Designing a minibinder against a PadR family regulator

The target is a DNA-binding transcriptional regulator of the PadR family, from Actinomycetes.

Target sequence: MPEPRRSVLAVAVLSMLAEEPMHAYRMQQLIKERHKDDVVNVSQRNSVYQTVQRLVRDGLAEVAATERADNRPERTSYRITATGRATLDEWLRTMLSTPAREYTEFPAALAFLPNLAPRDAAAALTARITRLEARAAALDAEIAQVRSFLPRLFAIESEYQQQVIAAELAYVRGIVEDLRTGEITWPSGD

Starting binder sequence: MTYEEQAKRLMAKFWRLVQEHGPDLLEEYDRIAAQVKELLRADPKSSVIEGIYGAIKMVTRRLKQ

Folding the sequences together gives this model.
């Protein structure tokens, strides 16, 4: 038997089904309502539906109720299986204990920075700072809102994102200053 | 008292009971979850009530293990 394939969206779906049986549309709605879409990519509704179908195929989830007059897949509810509960537990333990190799866009752009003139690089990075400041402010507001009705436990993933944004802001601000002063520079062909 | 305010009071009660009694009050936790579910039915667009319901279900499931 092939081992079930882990994905962040599969973890989210199994977690919601562990709470109660539900329809795929409801799962996508809950991800957005609980602000999980900052850590789970649900840009398309089909992503959740395709994930549920895979989980059913793999025996981690199953149909809980079928509308008899219903030929529409959005009316089918699903529930987690015993194997699904065990798999979710194992996946979370692994995700928490074993750092994954993640390849992100921004460090890659920095690695190729000399393809821009220093002035153009500084301008782009300055625009990035403005966007990160807006994101940080929005995240502060989101955390305050969650904390108004839930214990800190339910905001810890957002607290982590605050630390990441703060660290990136500090670093990028330093780079922009070093470009301004010439501590970082390179020949421009033009 | 708004439905969201009622749900917040239920969340505070739930969290206090969990801290004080752990798994010893599972039937009471299920009753609190049902009360929040009814508030959610009365105000189905509230992300606050939905978040409270989800948190109670998650913690209660954990305690049943």
């Amino acid at each position: 038997m092939p081992e079930p394939r882990r994905s962040v969206l599969a973890v989210a779906v199994l977690s919601m089904l562990a709470e109660e049986p539900m329809h795929a549309y409801r799962m996508q709605q809950l991800i957005k309502e609980r602000h999980k879409d900052d850590v789970v990519n649900v840009s398309q509704r089909n992503s959740v539906y395709q994930t549920v179908q895979r989980l059913v195929r793999d025996g981690l989830a199953e149909v809980a109720a079928t509308e008899r007059a219903d030929n529409r897949p959005e009316r089918t509810s699903y529930r987690i299986t015993a194997t699904g509960r065990a798999t979710l537990d194992e996946w979370l333990r692994t995700m928490l204990s074993t750092p994954a190799r993640e390849y992100t866009e921004f460090p890659a752009a920095l690695a190729f920075l000399p393809n821009l003139a220093p002035r153009d690089a500084a301008a782009a990075l300055t625009a990035r700072i403005t966007r990160l400041e807006a994101r940080a402010a929005a995240l502060d507001a989101e955390i305050a809102q969650v904390r108004s009705f839930l214990p800190r436990l339910f905001a810890i993933e957002s607290e982590y994102q605050q630390q990441v944004i703060a660290a990136e802001l500090a670093y990028v601000r330093g780079i922009v200053e070093d470009l301004r002063t010439g501590e970082i520079t390179w020949p421009s062909g033009d | 008292m708004t439905y969201e305010e009622q749900a917040k009071r239920l969340m505070a009660k739930f969290w206090r009971l969990v801290q004080e009694h752990g798994p010893d009050l599972l039937e009471e936790y299920d009753r609190i979850a049902a009360q929040v579910k009814e508030l959610l039915r009365a105000d189905p667009k509230s992300s606050v009530i939905e978040g409270i319901y989800g948190a109670i279900k998650m913690v209660t499931r954990r305690l049943k293990q």

Every structure and outcome here is computed, so better and worse refer to predicted interfaces rather than measured affinities.

Would E to S at position 50, together with R to M at position 61, be a gain or a loss for binding? A predicted gain, and this variant becomes the working design. Both positions lie on the binder's third helix. E50 forms salt bridges with the target's R26 and R34 and rests on its L30, but also sits near its negatively charged E33. Serine gives up those contacts and hydrogen bonds to E33. The binder's R61 lies against the target's A18, near the positive R85, whereas methionine only grazes A18 and E19. Relief of charge repulsion may explain the gain, though neither edit is tested alone.

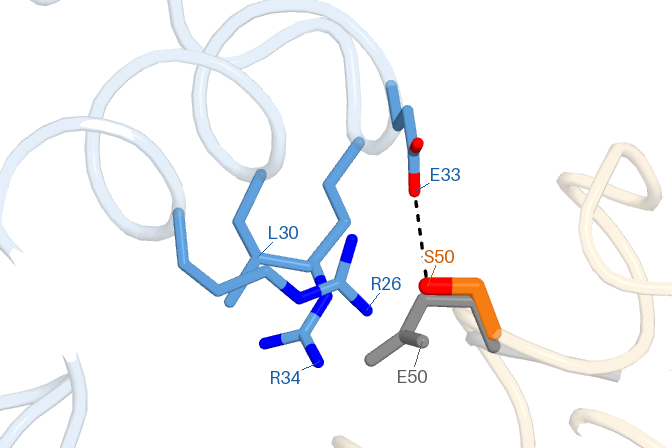
E to S at position 50, with the old side chain in gray, the new one in orange and target residues R26, L30, E33 and R34 in blue. Only one of the repeated predictions is pictured each time, with dashes for its possible hydrogen bonds; the text counts only contacts that most of the models share.

Would swapping the working design for a variant with I to V at position 52 improve our binder? No, it is predicted to be a lateral change, and I52 stays. Either side chain reaches from the third helix to the target's F149, so the extra carbon of isoleucine seems to matter little.

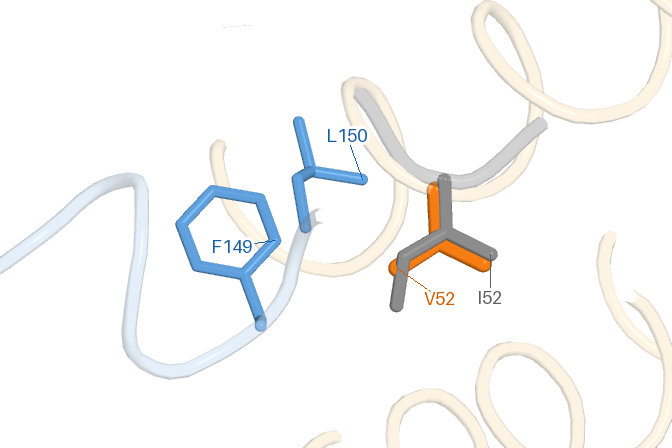
I to V at position 52, with target residues F149 and L150.

Does G to L at position 54 make the binder less effective? Yes, less effective in the prediction, so we keep glycine. At this spot on the third helix, glycine hardly meets the target's E19 and R34. Leucine presses against both, but the hydrogen bond from the binder's S50 to the target's E33 disappears. Added bulk may be nudging the helix out of place.

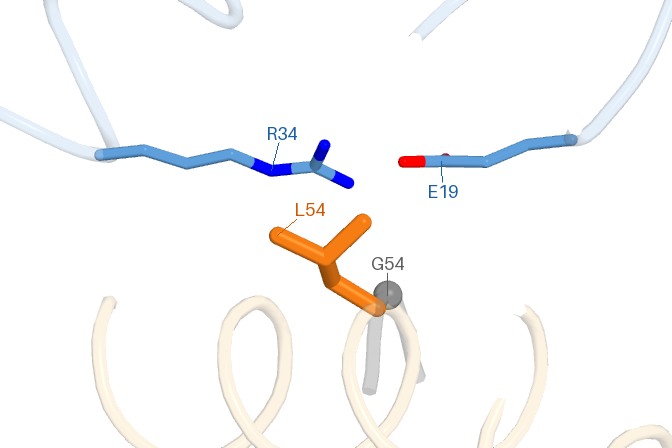
G to L at position 54, with target residues E19 and R34.

Would binding gain or lose from M to Y at position 11 plus M to W at position 61? A large predicted loss, and neither edit is kept. M11, on the first helix, nestles against the target's L150 and P151, while M61 skims the target's A18 and E19. The variant cannot be placed reliably on the target, so we have no new contacts to read and cannot say which ring is responsible.

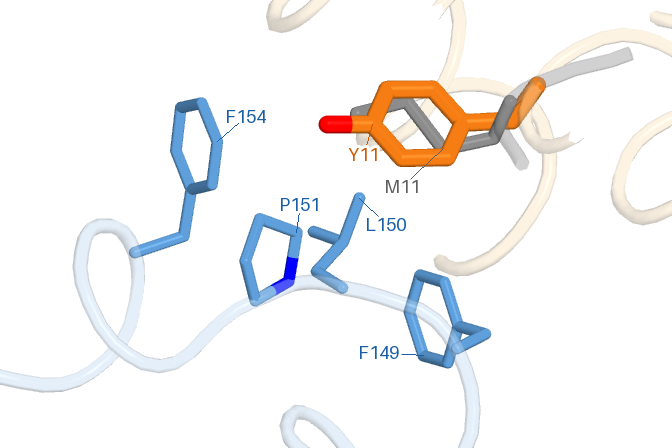
M to Y at position 11, with target residues F149, L150, P151 and F154.

Would W to H at position 15 improve on the working design? No, it is a predicted setback, and W15 remains. Both rings reach from the first helix to P151 in a target loop, so the contacts alone do not explain the difference. Aromatic faces pair well with proline, and the broad face of tryptophan may cover it better than the smaller, more polar histidine.

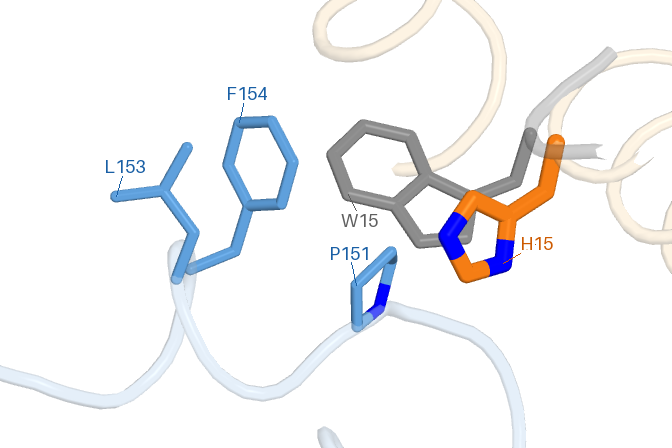
W to H at position 15, with target residues P151, L153 and F154.

Does W to Y at position 15, combined with A to V at position 55, weaken the binder? Yes, modelled binding is weaker, and both edits are dropped. Tyrosine still meets the target's P151. On the third helix, valine keeps alanine's contact with the target's F154 and adds L150, while the binder's M58 also settles against F154. The smaller ring or the branched valine, which suits a helix less well than alanine, could outweigh that extra packing.

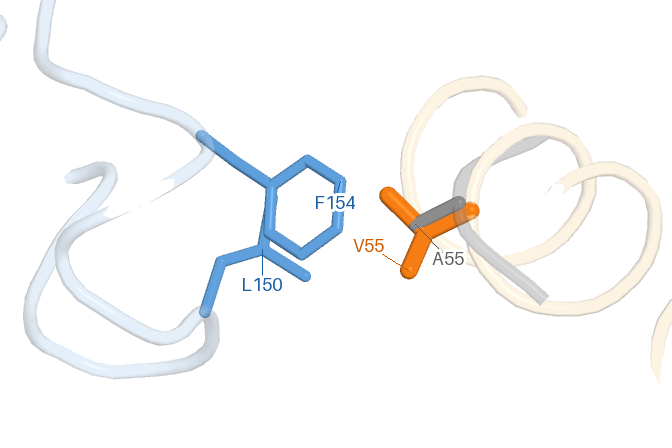
A to V at position 55, with target residues L150 and F154.

Is it a gain or a loss to combine W to A at position 15, I to M at position 52 and A to V at position 55? A large predicted loss, and the working design stands. The original residues touch the target's P151, F149 and F154 respectively, and the variant has no trustworthy bound arrangement. Losing the tryptophan ring is a plausible cause given the previous two rounds, but this round cannot separate the edits.

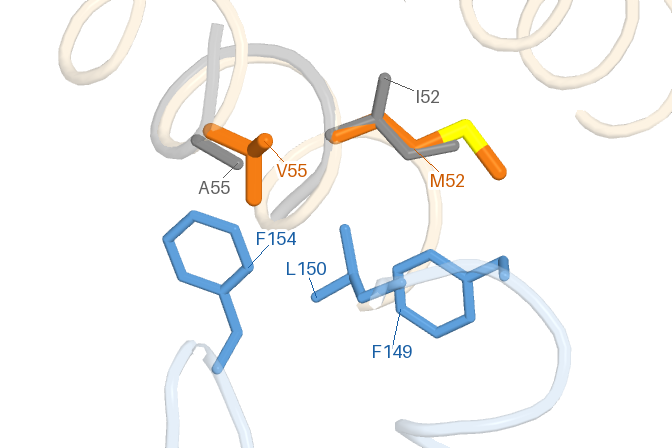
A to V at position 55 and I to M at position 52, with target residues F149, L150 and F154.

Would we do better with G to L at position 51? No, the prediction is about level, so the edit is not adopted. Glycine, on the third helix, only brushes the target's F149 and L150. Leucine lies against the target's R34 and F149, and the binder's M58 gains contact with the target's F154. There is evidently room here, though the contacts do not show why filling it brings no benefit.

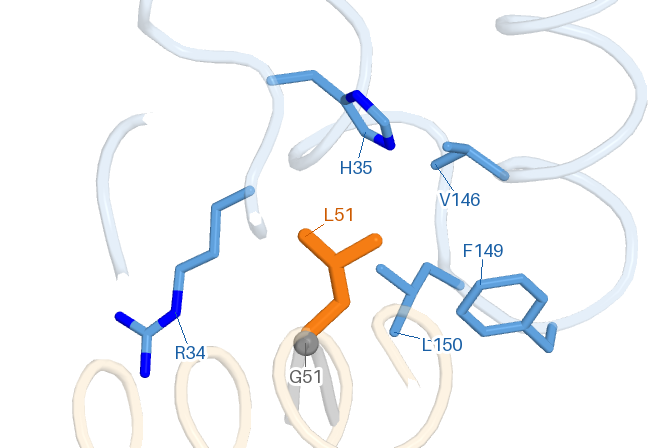
G to L at position 51, with target residues R34, H35, V146, F149 and L150.

Does G to M at position 51 render the binder less effective? No, it is predicted to be more effective, and M51 joins the working design. Where glycine offers almost no contact, methionine reaches the target's R34, H35 and F149. Next door, the binder's S50 gains hydrogen bonds to the target's R34, including through the backbone. Methionine is about the size of leucine, so its flexible, unbranched shape probably makes the difference.

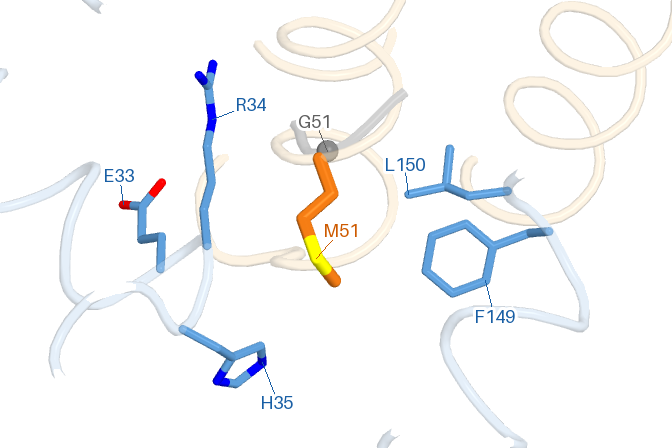
G to M at position 51, with target residues E33, R34, H35, F149 and L150.

Would K to R at position 8, with K to N at position 57, bring a gain or a loss? A computed loss, so both lysines stay. Position 8 on the first helix touches the target's F149 before and after, just as position 57 on the third helix touches the target's E19. With the partners unchanged, the contacts leave this result unexplained.

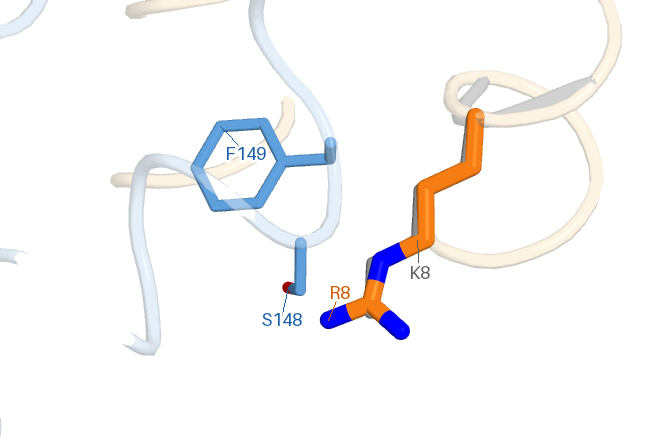
K to R at position 8, with target residues S148 and F149.

Would a variant with L to K at position 25, Q to E at position 35 and S to D at position 47 be an improvement? No, it is a sideways step in predicted binding, and none of the edits carries forward. Binder positions 25, in a loop, and 35, on the second helix, make no lasting contact with the target in either form. On the third helix, S47 lightly touches the target's E33 and H35, and aspartate hydrogen bonds to H35 without an evident net benefit.

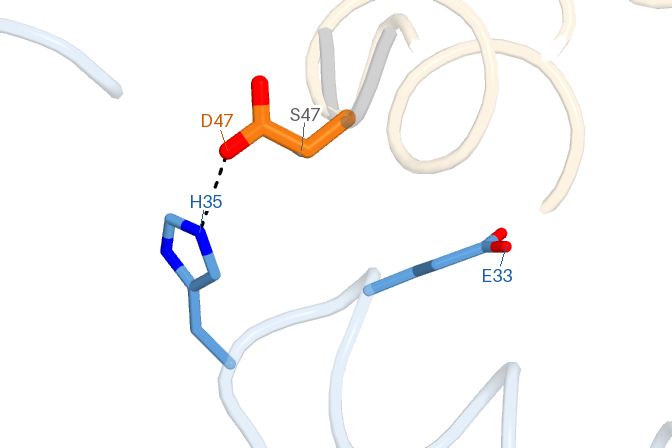
S to D at position 47, with target residues E33 and H35.

Is the binder less effective with Y to S at position 53? Yes, it is expected to bind less well, and Y53 is retained. Tyrosine extends from the third helix to lie against the target's E20 and hydrogen bond to it. Serine also carries a hydroxyl but keeps no hold on the target, presumably because it is too short to reach.

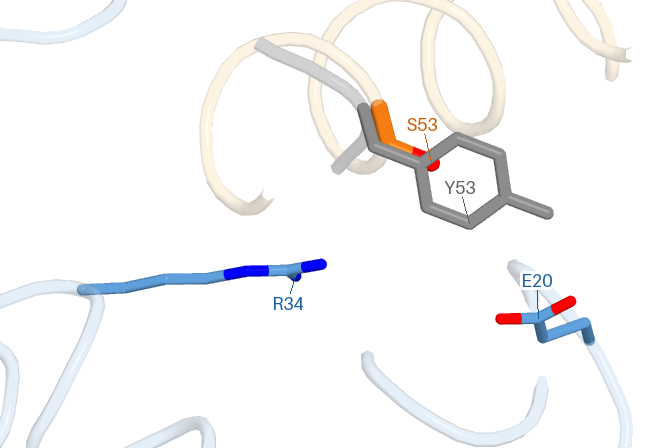
Y to S at position 53, with target residues E20 and R34.

Do M to F at position 11 and G to K at position 54 add up to a gain or a loss? A large predicted loss, and both are set aside. Phenylalanine preserves methionine's contacts with the target's L150 and P151. Lysine, unlike glycine, pushes a positive side chain against the target's positive R34. The binder's S50 loses its hydrogen bond to the target's E33 and its backbone bond to R34, and the binder's M51 leaves the target's H35. Crowding at position 54 would fit the earlier leucine result, with repulsion added, although F11 may contribute.

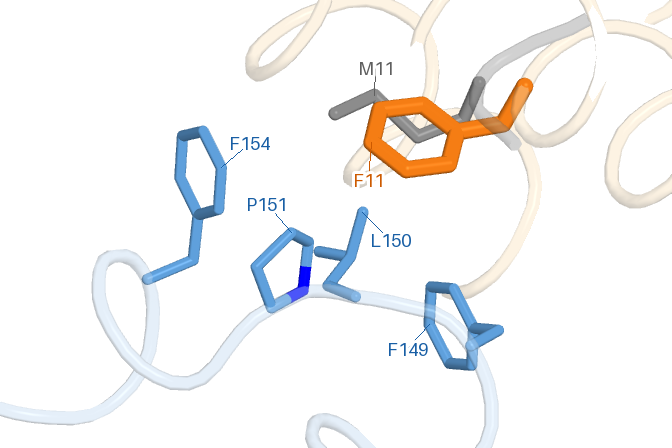
M to F at position 11, with target residues F149, L150, P151 and F154.

Would S to L at position 50, Y to F at position 53 and M to R at position 61 improve our binder? No, they are a predicted setback, and the working design is unchanged. Leucine keeps the backbone bond to the target's R34 but trades serine's other hydrogen bonds for packing against L30 and E33. Phenylalanine still rests on the target's E20, without tyrosine's hydrogen bond. Arginine meets the target's A18 where methionine meets E19, and the binder's V59 gains contact with the target's F154. The lost hydrogen bonds may cost more than the new packing returns.

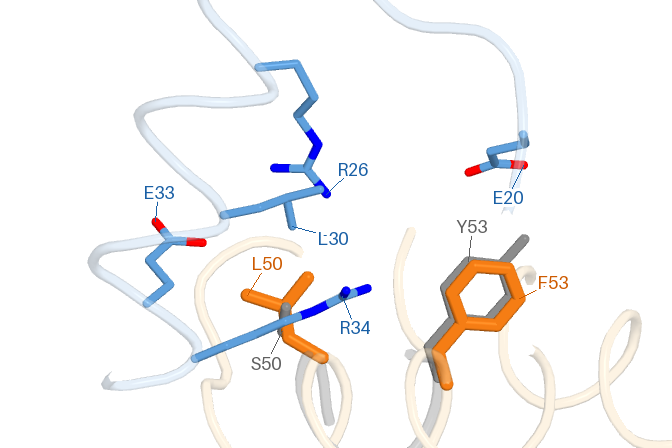
S to L at position 50 and Y to F at position 53, with target residues E20, R26, L30, E33 and R34.

Do L to K at position 25, S to E at position 50 and M to E at position 61 make the binder less effective? No, it is modelled as about equally effective, and we keep the working design. Position 25 still has no steady partner, and position 61 touches the target's E19 either way. Glutamate at 50 exchanges serine's hydrogen bonds for salt bridges to the target's R26 and R34 and contact with L30, again near the negative E33. These effects may roughly cancel, which cautions against crediting serine alone for the first round.

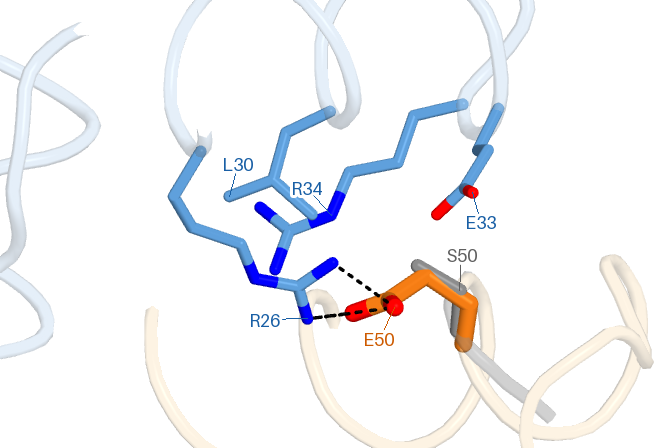
S to E at position 50, with target residues R26, L30, E33 and R34.

Would P to S at position 44, S to R at position 47 and M to E at position 61 be a gain or a loss? A predicted gain, and all three enter the working design. P44, in a binder loop, grazes the target's E33, while serine there has no stable contact. Arginine at 47 turns a light touch on the target's E33 and H35 into packing and forms a salt bridge with its E142. Position 61 stays against the target's E19. Elsewhere, the binder's M51 trades the target's H35 for L150, and the binder's S50 loses a hydrogen bond to the target's R34. The new salt bridge is an appealing explanation, but no variant isolates it.

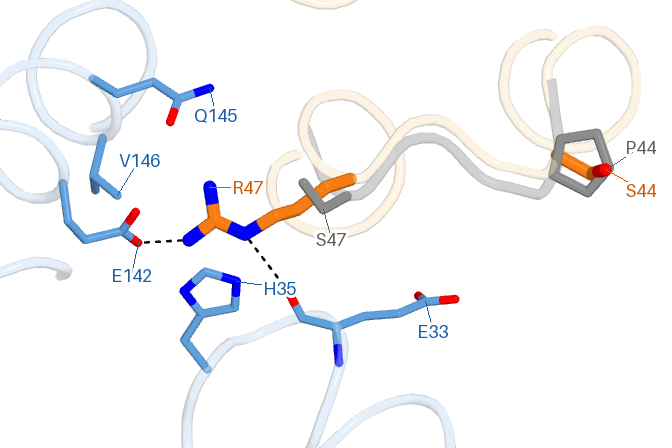
S to R at position 47 and P to S at position 44, with target residues E33, H35, E142, Q145 and V146.

This working design is the best of the series, differing from the start by S44, R47, S50, M51 and E61. It ranks far above the starting binder, and its interface is predicted with confidence.

Final binder sequence: MTYEEQAKRLMAKFWRLVQEHGPDLLEEYDRIAAQVKELLRADSKSRVISMIYGAIKMVTERLKQ

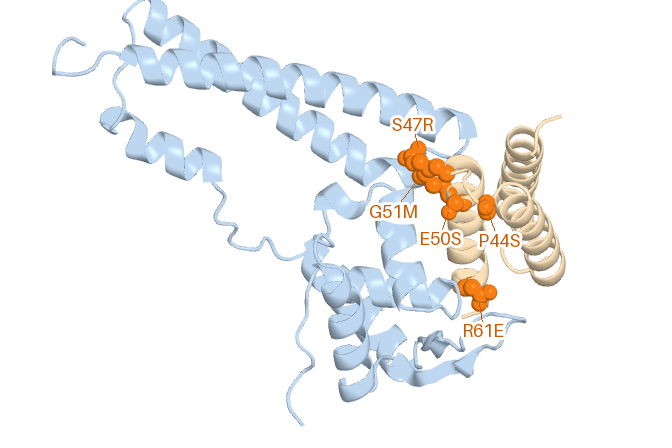
The whole final complex, with the target in pale blue, the binder in pale orange and the side chains that differ from the start as orange spheres.

What, then, does this target want from a binder? The predictions favor close nonpolar packing over its F149, L150, P151 and F154. The binder supplies this through K8, M11 and W15 on the first helix and V48, M51, I52 and A55 on the third. Tryptophan does best among the residues tried at 15, flexible methionine does best at 51, and isoleucine or valine serves at 52.

Around that patch, the predictions favor polar side chains that reach their partners. The binder's Y53 and K37 engage the target's E20, and the binder's K57 and E61 lie against the target's E19. The best design also has a long, positive residue at 47 for the target's E142 and serine at 50 for the target's E33, although glutamate at 50 holds level in one combination.

The predictions argue against bulk or positive charge at binder position 54, a smaller residue at 15, and loss of the hydrogen bond from 53. Aromatic rings at 11, valine at 55 and replacements for K8 and K57 deserve caution too, though they appear only alongside other edits. Extra packing is favored most clearly where it also supports the neighboring hydrogen bonds.